# Mutations in a nanobody designed against a Dyella DUF6968 protein

The target was a DUF6968 domain-containing protein from Dyella.

Target sequence: MIPMNPDQIDVVIARRTFQVKGGREAELIIGAPQPFTDGDYFRPFQVTGLGDARVYYAGGVDAYQALILALKKITIHLLTLPEVVNGEVQWLDGSEPNLGLLASP

Starting nanobody, numbered sequentially along the chain: EVQLVESGGGLVQPGGSLRLSCAASGRTSSIQYMGWFRQAPGQEREFVALIDVSDGITDYSDSAKGRFTISRDNAKNTVYLQMNSLKPEDTGVYFCAAHVSSGRLRFYWGQGTQVTVSS

The predicted pose of the binder on its target:
């Protein structure tokens, strides 16, 4: 069973800021892995300033796999947000594919 | 350029099922994600489901989770959306979408297929 869905991440290990049309900002937050009772790990992530700002998780058999799967899920999650679909979100000058997020090779 | 053609829409009663198909053609080798969005009259286009074409990782909207399944046939450059337990609020035009890694965030879109759920 995964943890309850808190409204924020307590232990942050990485952040990325995106520029949103209209002078707004959004932030991707990645948290420390959380061990689960069956030995698996869950890695929390959250996007604030866009979408519902909920904490989401990706699981893995160890903390490394949970990180890799979280990075892949983050890309899909962001790409499907309305502001991103509409071309309203940038990272840096907008030249990086997928907002500079991990994508399959 | 990428072209997307949807099929499988129709009229169905509440609780019923439909299976949508989307065939991709053209320069398909650069497609990273394929999926489905939908739009009801007077509403914005909303996300339904997306699949990473290389490793099969999927994502679903809250309204789709548990009822819809996206899948892909790589040999045919085709994605499917199996829609079960349909509700009147699922009514709308369903658009296939494809994302390519060309240095910009954008989707190519199909022309849409109508899904109507009503008694």
């Amino acid at each position: 069973m995964i943890p309850m869905n808190p409204d924020q991440i307590d232990v942050v290990i990485a952040r990325r800021t995106f520029q949103v049309k209209g002078g707004r900002e959004a932030e991707l937050i990645i948290g420390a892995p959380q061990p689960f009772t069956d030995g698996d790990y869950f890695r929390p992530f959250q996007v604030t300033g866009l979408g519902d700002a909920r904490v989401y998780y990706a699981g893995g058999v160890d903390a490394y796999q949970a990180l890799i799967l979280a990075l892949k899920k983050i890309t899909i999650h962001l790409l499907t947000l309305p502001e991103v679909v509409n071309g309203e979100v940038q990272w840096l000058d907008g030249s990086e594919p997928n907002l500079g997020l991990l994508a399959s090779p | 350029e990428v072209q997307l053609v949807e099929s499988g829409g129709g009229l169905v009663q509440p609780g019923g099922s439909l299976r949508l198909s989307c065939a991709a053609s053209g320069r398909t080798s650069s497609i990273q994600y394929m999926g489905w969005f939908r739009q009801a009259p007077g509403q914005e286009r909303e996300f339904v489901a997306l699949i990473d074409v290389s490793d099969g990782i999927t994502d679903y909207s809250d309204s789709a989770k548990g009822r819809f399944t996206i899948s892909r046939d790589n040999a045919k450059n085709t994605v499917y959306l199996q829609m079960n337990s349909l509700k009147p609020e699922d009514t709308g035009v369903y658009f296939c979408a494809a994302h390519v890694s060309s240095g910009r965030l954008r989707f190519y879109w199909g022309q849409g297929t109508q899904v109507t759920v009503s008694s």

All structures and changes in binding were predicted by computer, and none was measured experimentally.

## D52Y

D52, in the nanobody's CDR2 loop, formed a hydrogen bond with target S104. The tyrosine variant scored below the starting design, which remained the baseline. No reliable binding pose emerged, possibly because the aromatic ring was too large for a site suited to a short polar group.

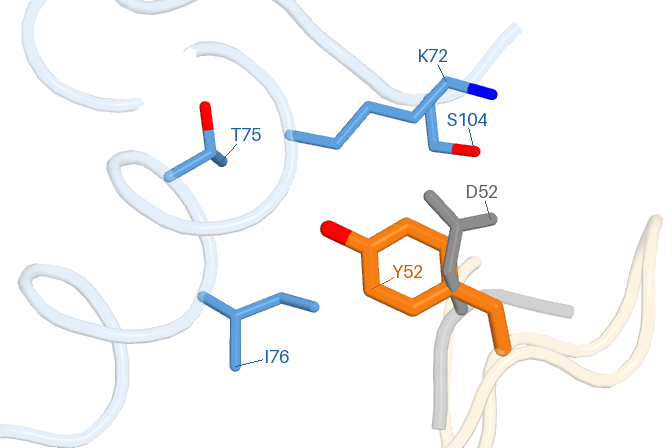
D52Y near target K72, T75, I76 and S104, with the old side chain in gray, the new one in orange and target residues in blue. Here and below, any dashes link polar atoms that lie close in one sampled model; the discussion ignores those that don't recur across predictions.

## F107Y

In CDR3, F107 rested against target V85. Tyrosine outperformed it in silico by a wide margin and entered the baseline. The ring kept its V85 contact and gained a hydrogen bond to the backbone of target L79, so the added hydroxyl probably anchored an already useful hydrophobic contact. Nanobody D59 also gained contacts with target H77 and T80.

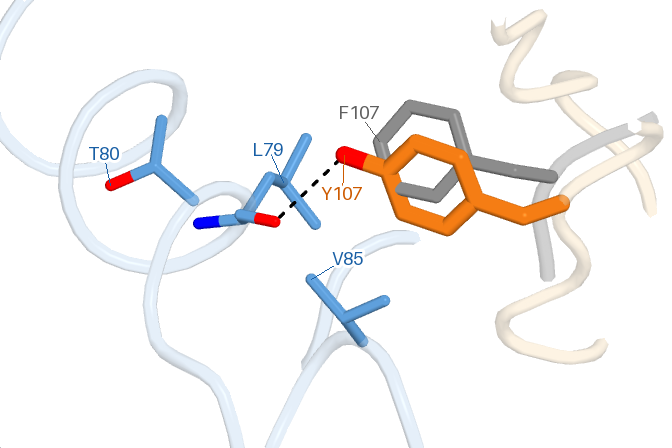
F107Y beside target L79, T80 and V85.

## D59I

CDR2 residue D59 touched target I76 and T80 and hydrogen-bonded to H77. With isoleucine there, the variant scored far below the baseline and was dropped. I59 lay against target I76 and H77 but could not hydrogen-bond, and the backbone of nanobody T58 lost its bond to target K73. Nonpolar contact apparently could not replace these polar interactions.

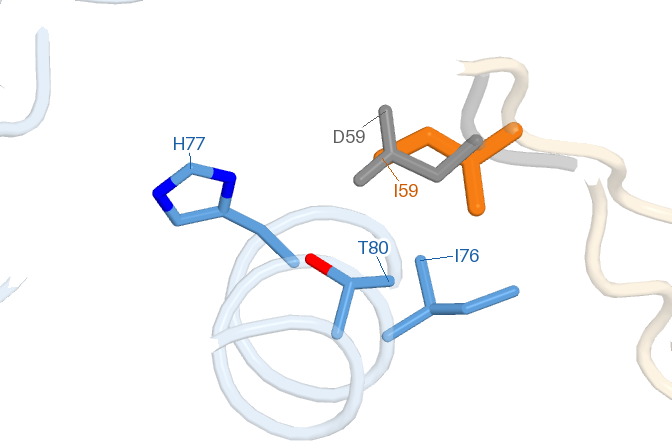
D59I with target I76, H77 and T80.

## D52N and I57F

Two CDR2 residues changed together: D52, hydrogen-bonded to target S104, and I57, in contact with target K72. The pair outperformed the baseline in silico and was carried forward. N52 preserved the S104 bond, while F57 spread across target L69, K72, K73 and I76. An aromatic ring plausibly suited this helical patch of aliphatic side chains and lysine stems, although this variant alone could not apportion the credit.

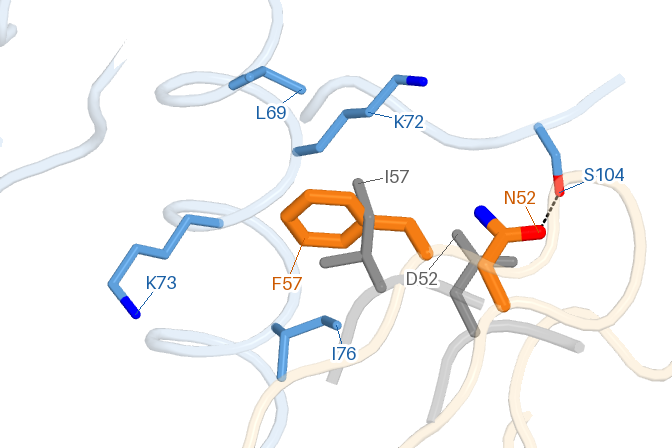
I57F and D52N among target L69, K72, K73, I76 and S104.

## F57I

This mutation restored isoleucine in place of the ring covering target L69, K72, K73 and I76, while leaving N52 intact. The variant scored below the baseline, so F57 stayed. I57 reached only target K72, and nanobody Y33 lost contact with target T75. The comparison isolated a benefit of phenylalanine, most likely its broader coverage of the helix.

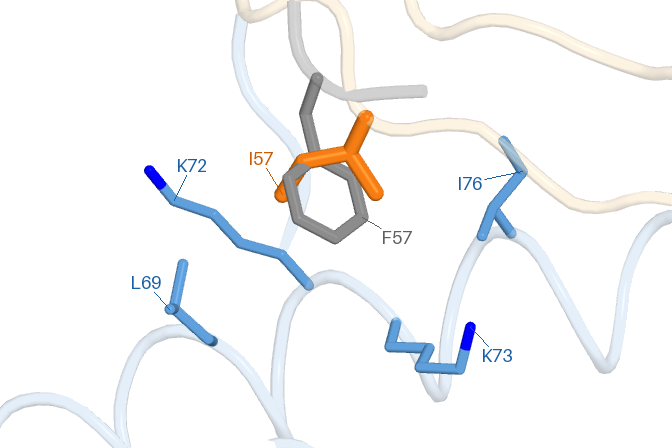
F57I against target L69, K72, K73 and I76.

## N52R and D55N

N52 hydrogen-bonded to target S104, and its CDR2 neighbor D55 formed a salt bridge with target K72. The double mutant badly underperformed in silico and was rejected. Its pose could not be predicted with confidence. Removing a negative charge and adding a long, positive side chain near the target lysine could each have been harmful.

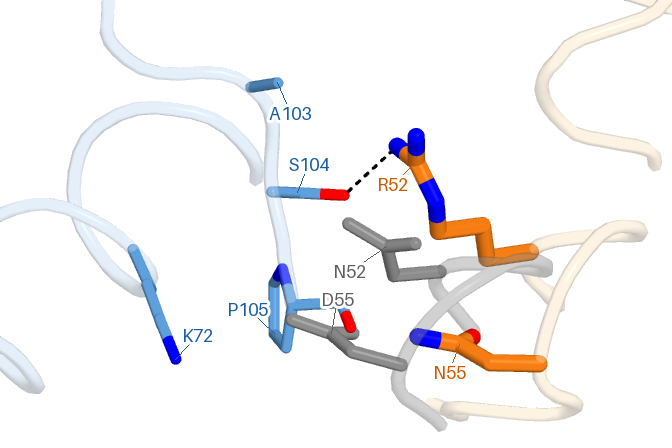
N52R and D55N near target K72, A103, S104 and P105.

## D55T and S101N

Here the D55 salt bridge to target K72 was removed alongside a change at CDR3 residue S101, which only grazed target P97. The result fell far below the baseline and was not kept. Again there was no dependable pose. Loss of the charge pair was a plausible cause, but a contribution from S101N could not be excluded.

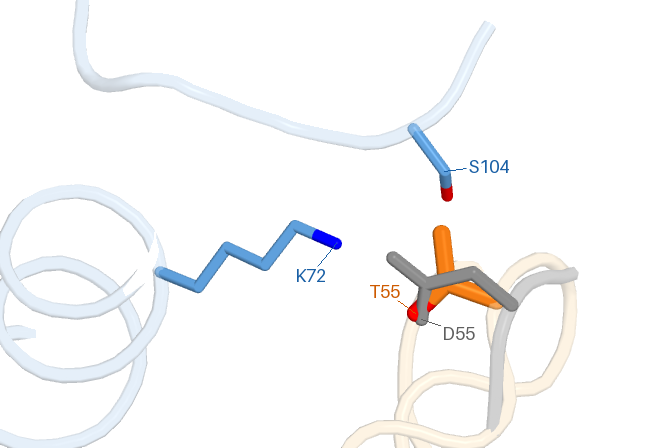
D55T with target K72 and S104, shown with the variant superimposed on the earlier design's pose.

## H99I

H99 in CDR3 sat against target L79. The isoleucine variant scored above the baseline and replaced it. I99 maintained the contact, nanobody L105 also reached L79, and the backbone of nanobody S101 gained a hydrogen bond to target N98, while nanobody Q32 lost one. An aliphatic side chain probably matched the target leucine better than the polar imidazole had.

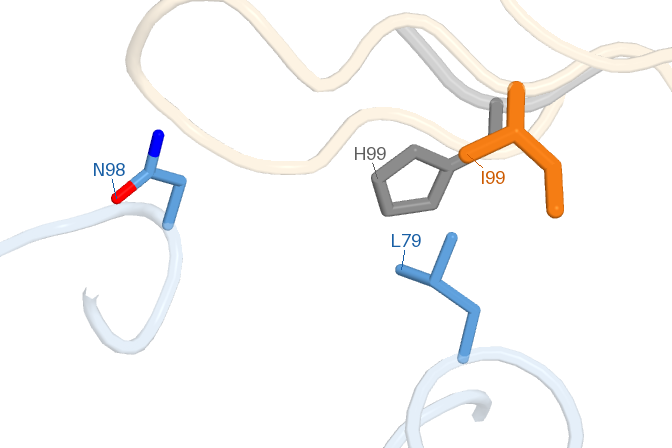
H99I beside target L79 and N98.

## F57L

Leucine replaced the CDR2 phenylalanine that spanned target L69, K72, K73 and I76. It underperformed in silico, leaving the baseline unchanged. L57 kept most of this patch but missed L69, and nanobody D59 lost a salt bridge with target K73. As with isoleucine, hydrophobicity without the ring's reach seemed insufficient.

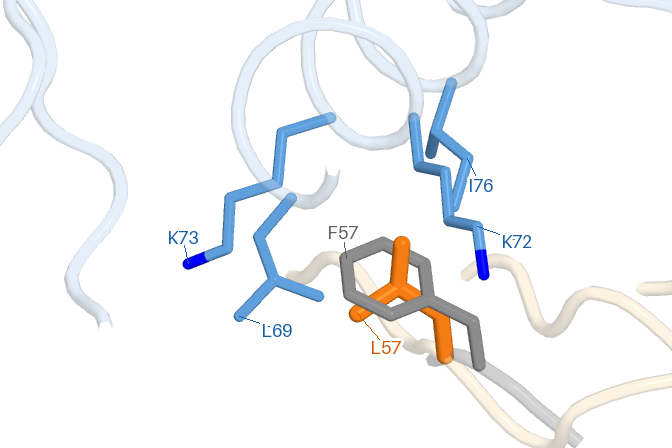
F57L with target L69, K72, K73 and I76.

## Y107N

Y107 touched target V85 and hydrogen-bonded to the backbone of target L79. Asparagine scored far below it and was discarded. N107 bonded to the V85 backbone instead, giving up both original interactions, and nanobody I99 lost contact with L79. A short polar side chain seemed unable to bridge the two target residues.

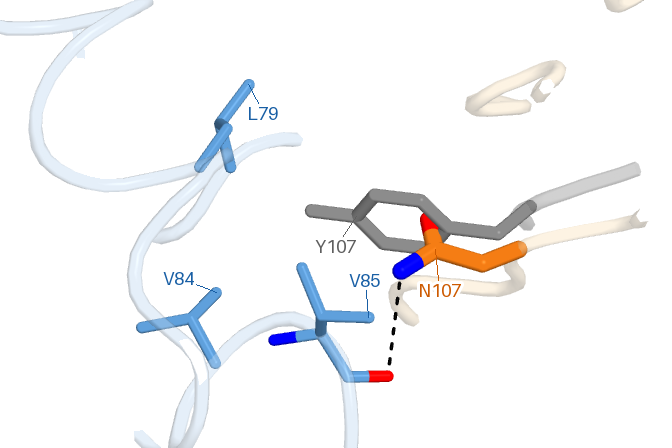
Y107N near target L79, V84 and V85.

## S54I and R104T

S54 in CDR2 brushed target S104 and P105, while nanobody R104 in CDR3 had marginal contact with target P97. The variant performed about as well as the baseline in silico and was not adopted. I54 and T104 stayed only loosely associated with target S104 and P97, respectively, suggesting that both positions were peripheral.

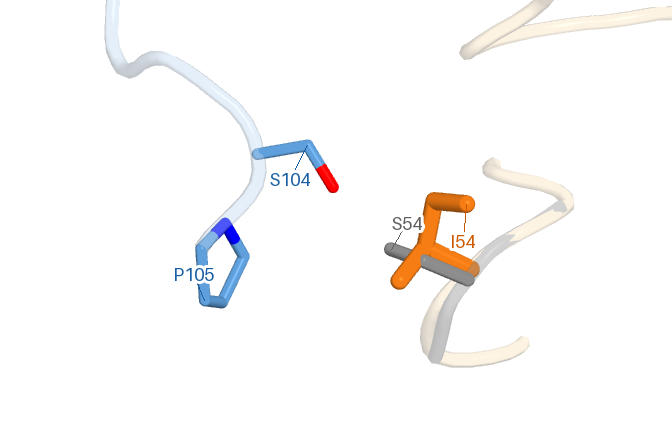
S54I beside target S104 and P105.

## D55F, F57V and S101K

These mutations altered D55, paired with target K72; F57, lying across the helix from L69 to I76; and S101, whose backbone bonded to target N98. Together they scored far below the baseline and were dropped. F55 touched target K72, S104 and P105 without a salt bridge, V57 reached only K72, and K101 hardly contacted N98. Any of these losses could have contributed.

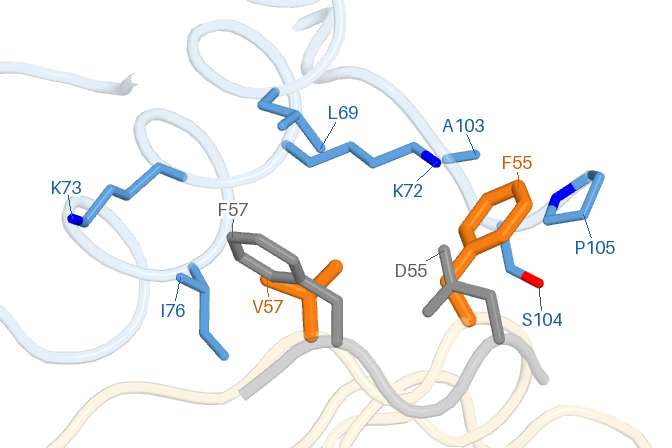
F57V and D55F among target L69, K72, K73, I76 and S104.

## G103S and Y107I

In CDR3, G103 skimmed target P97 and N98, and Y107 linked the target L79 backbone with V85. This combination strongly underperformed in silico and was set aside. S103 made little contact, while I107 retained V85 but lacked the L79 hydrogen bond. That fitted the earlier preference for tyrosine, though replacing glycine might also have strained the loop.

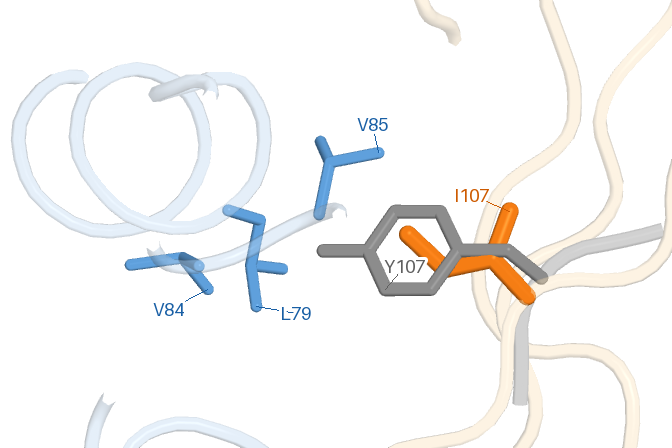
Y107I with target L79, V84 and V85.

## S101L

Nanobody S101 engaged target N98 through a backbone hydrogen bond. Leucine scored about level with the baseline, which was retained. It kept that bond and added contacts with target L79, L101 and A103, while nanobody L105 gained a backbone-to-backbone bond with target P97. These extra contacts left the lack of improvement unexplained.

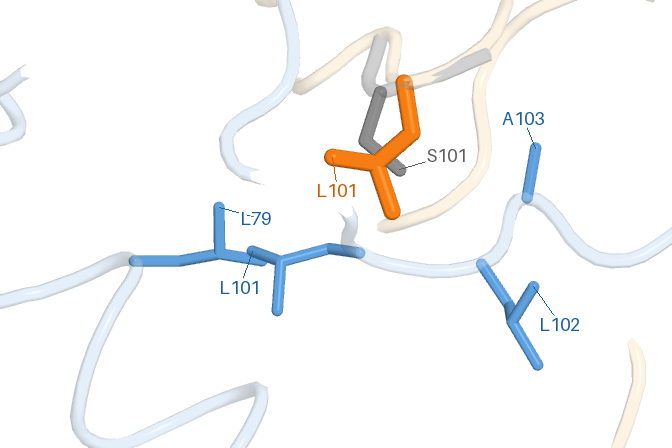
S101L near target L79, L101, L102 and A103.

## Q32E and D59F

Q32 in CDR1 lay against target S104, while D59 touched target I76 and formed a salt bridge with K73. The variant scored well below the baseline, a large drop, and was rejected. E32 made only slight contact with S104, and F59 kept I76 but lost K73. Although the mutations were not separated, the result agreed with D59I in suggesting a need for a polar or acidic side chain at position 59.

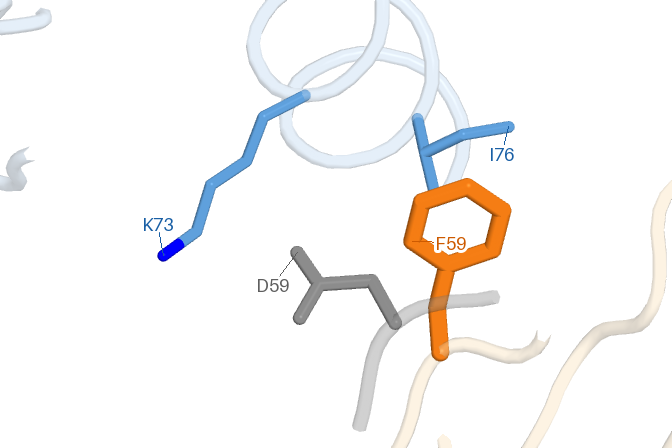
D59F beside target K73 and I76.

## Q32N, S101L and R106N

Q32 contacted target S104, the S101 backbone bonded to target N98, and CDR3 residue R106 had no consistent target contact. The triple mutant outperformed the baseline in silico and took its place. N32 and nanobody L101 both met target A103, and the leucine also touched target L101 and kept the N98 bond. N106 still made no lasting contact. Nanobody N52 and L105 gained hydrogen bonds to the backbone of target A103 and P97, respectively. Because S101L alone had been neutral, the gain apparently required one or both asparagines, perhaps acting with the leucine to fit the target loop more closely.

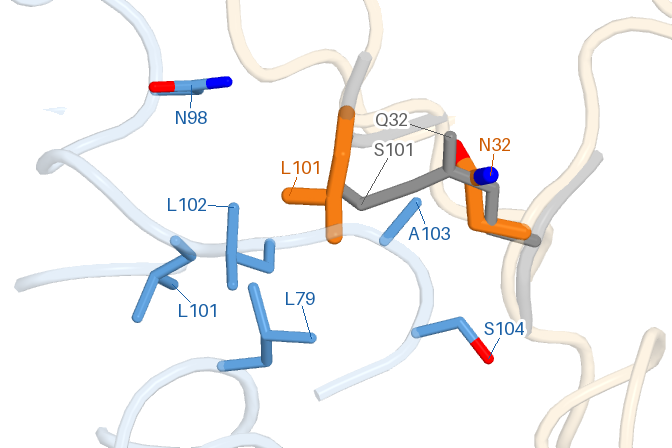
S101L and Q32N with target L79, N98, L101, A103 and S104.

## S54T

In this baseline, nanobody S54 hydrogen-bonded to target S104. Threonine scored essentially the same and was not carried forward. T54 merely brushed S104, while the backbone of nanobody G103 gained a bond to target N98. The serine's hydrogen bond was therefore either dispensable or compensated for.

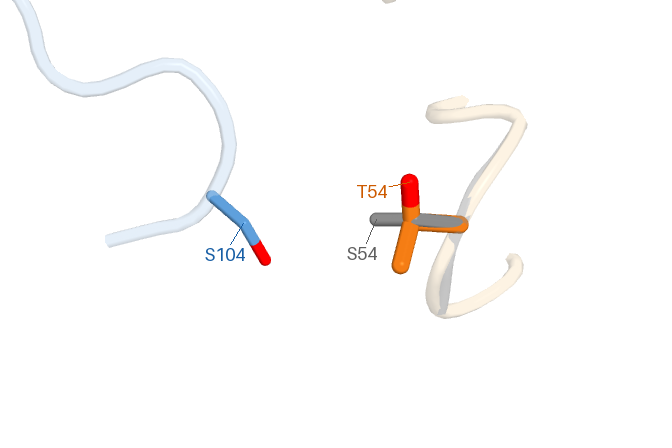
S54T beside target S104.

## Final design and target preferences

The best design carried Q32N, D52N, I57F, H99I, S101L, R106N and F107Y. It scored far above the starting nanobody, and its interface was predicted with confidence.

Final sequence: EVQLVESGGGLVQPGGSLRLSCAASGRTSSINYMGWFRQAPGQEREFVALINVSDGFTDYSDSAKGRFTISRDNAKNTVYLQMNSLKPEDTGVYFCAAIVLSGRLNYYWGQGTQVTVSS

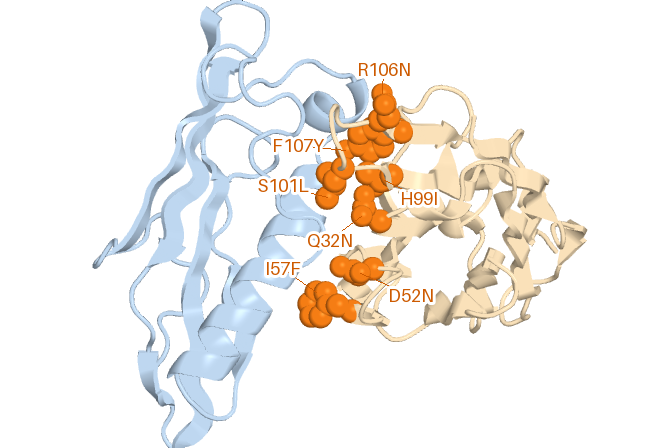
The final complex, with the target in pale blue, the nanobody in pale orange and side chains that differ from the start as orange spheres.

The predictions favored hydrophobic coverage of the target's helices, secured by specific polar contacts. Nanobody position 107 did best with tyrosine, which combined contact with target V85 and a hydrogen bond to the L79 backbone. Position 57 favored phenylalanine across target L69, K72, K73 and I76, and position 99 preferred isoleucine to histidine against target L79. Nanobody Y33, F37, F47, L50, L105 and W109 supplied further hydrophobic contact but were not varied.

Aspartates at nanobody positions 55 and 59 complemented target K72 and K73, although position 55 was only changed alongside other mutations. Along the target loop from P97 to S104, the predictions favored a small polar residue at 52 and the combination of N32, L101 and N106, while positions 54 and 104 appeared tolerant. They argued against bulky residues at 52, removal of either aspartate, smaller aliphatic residues at 57, and side chains at 107 that lacked either tyrosine's ring or its hydroxyl.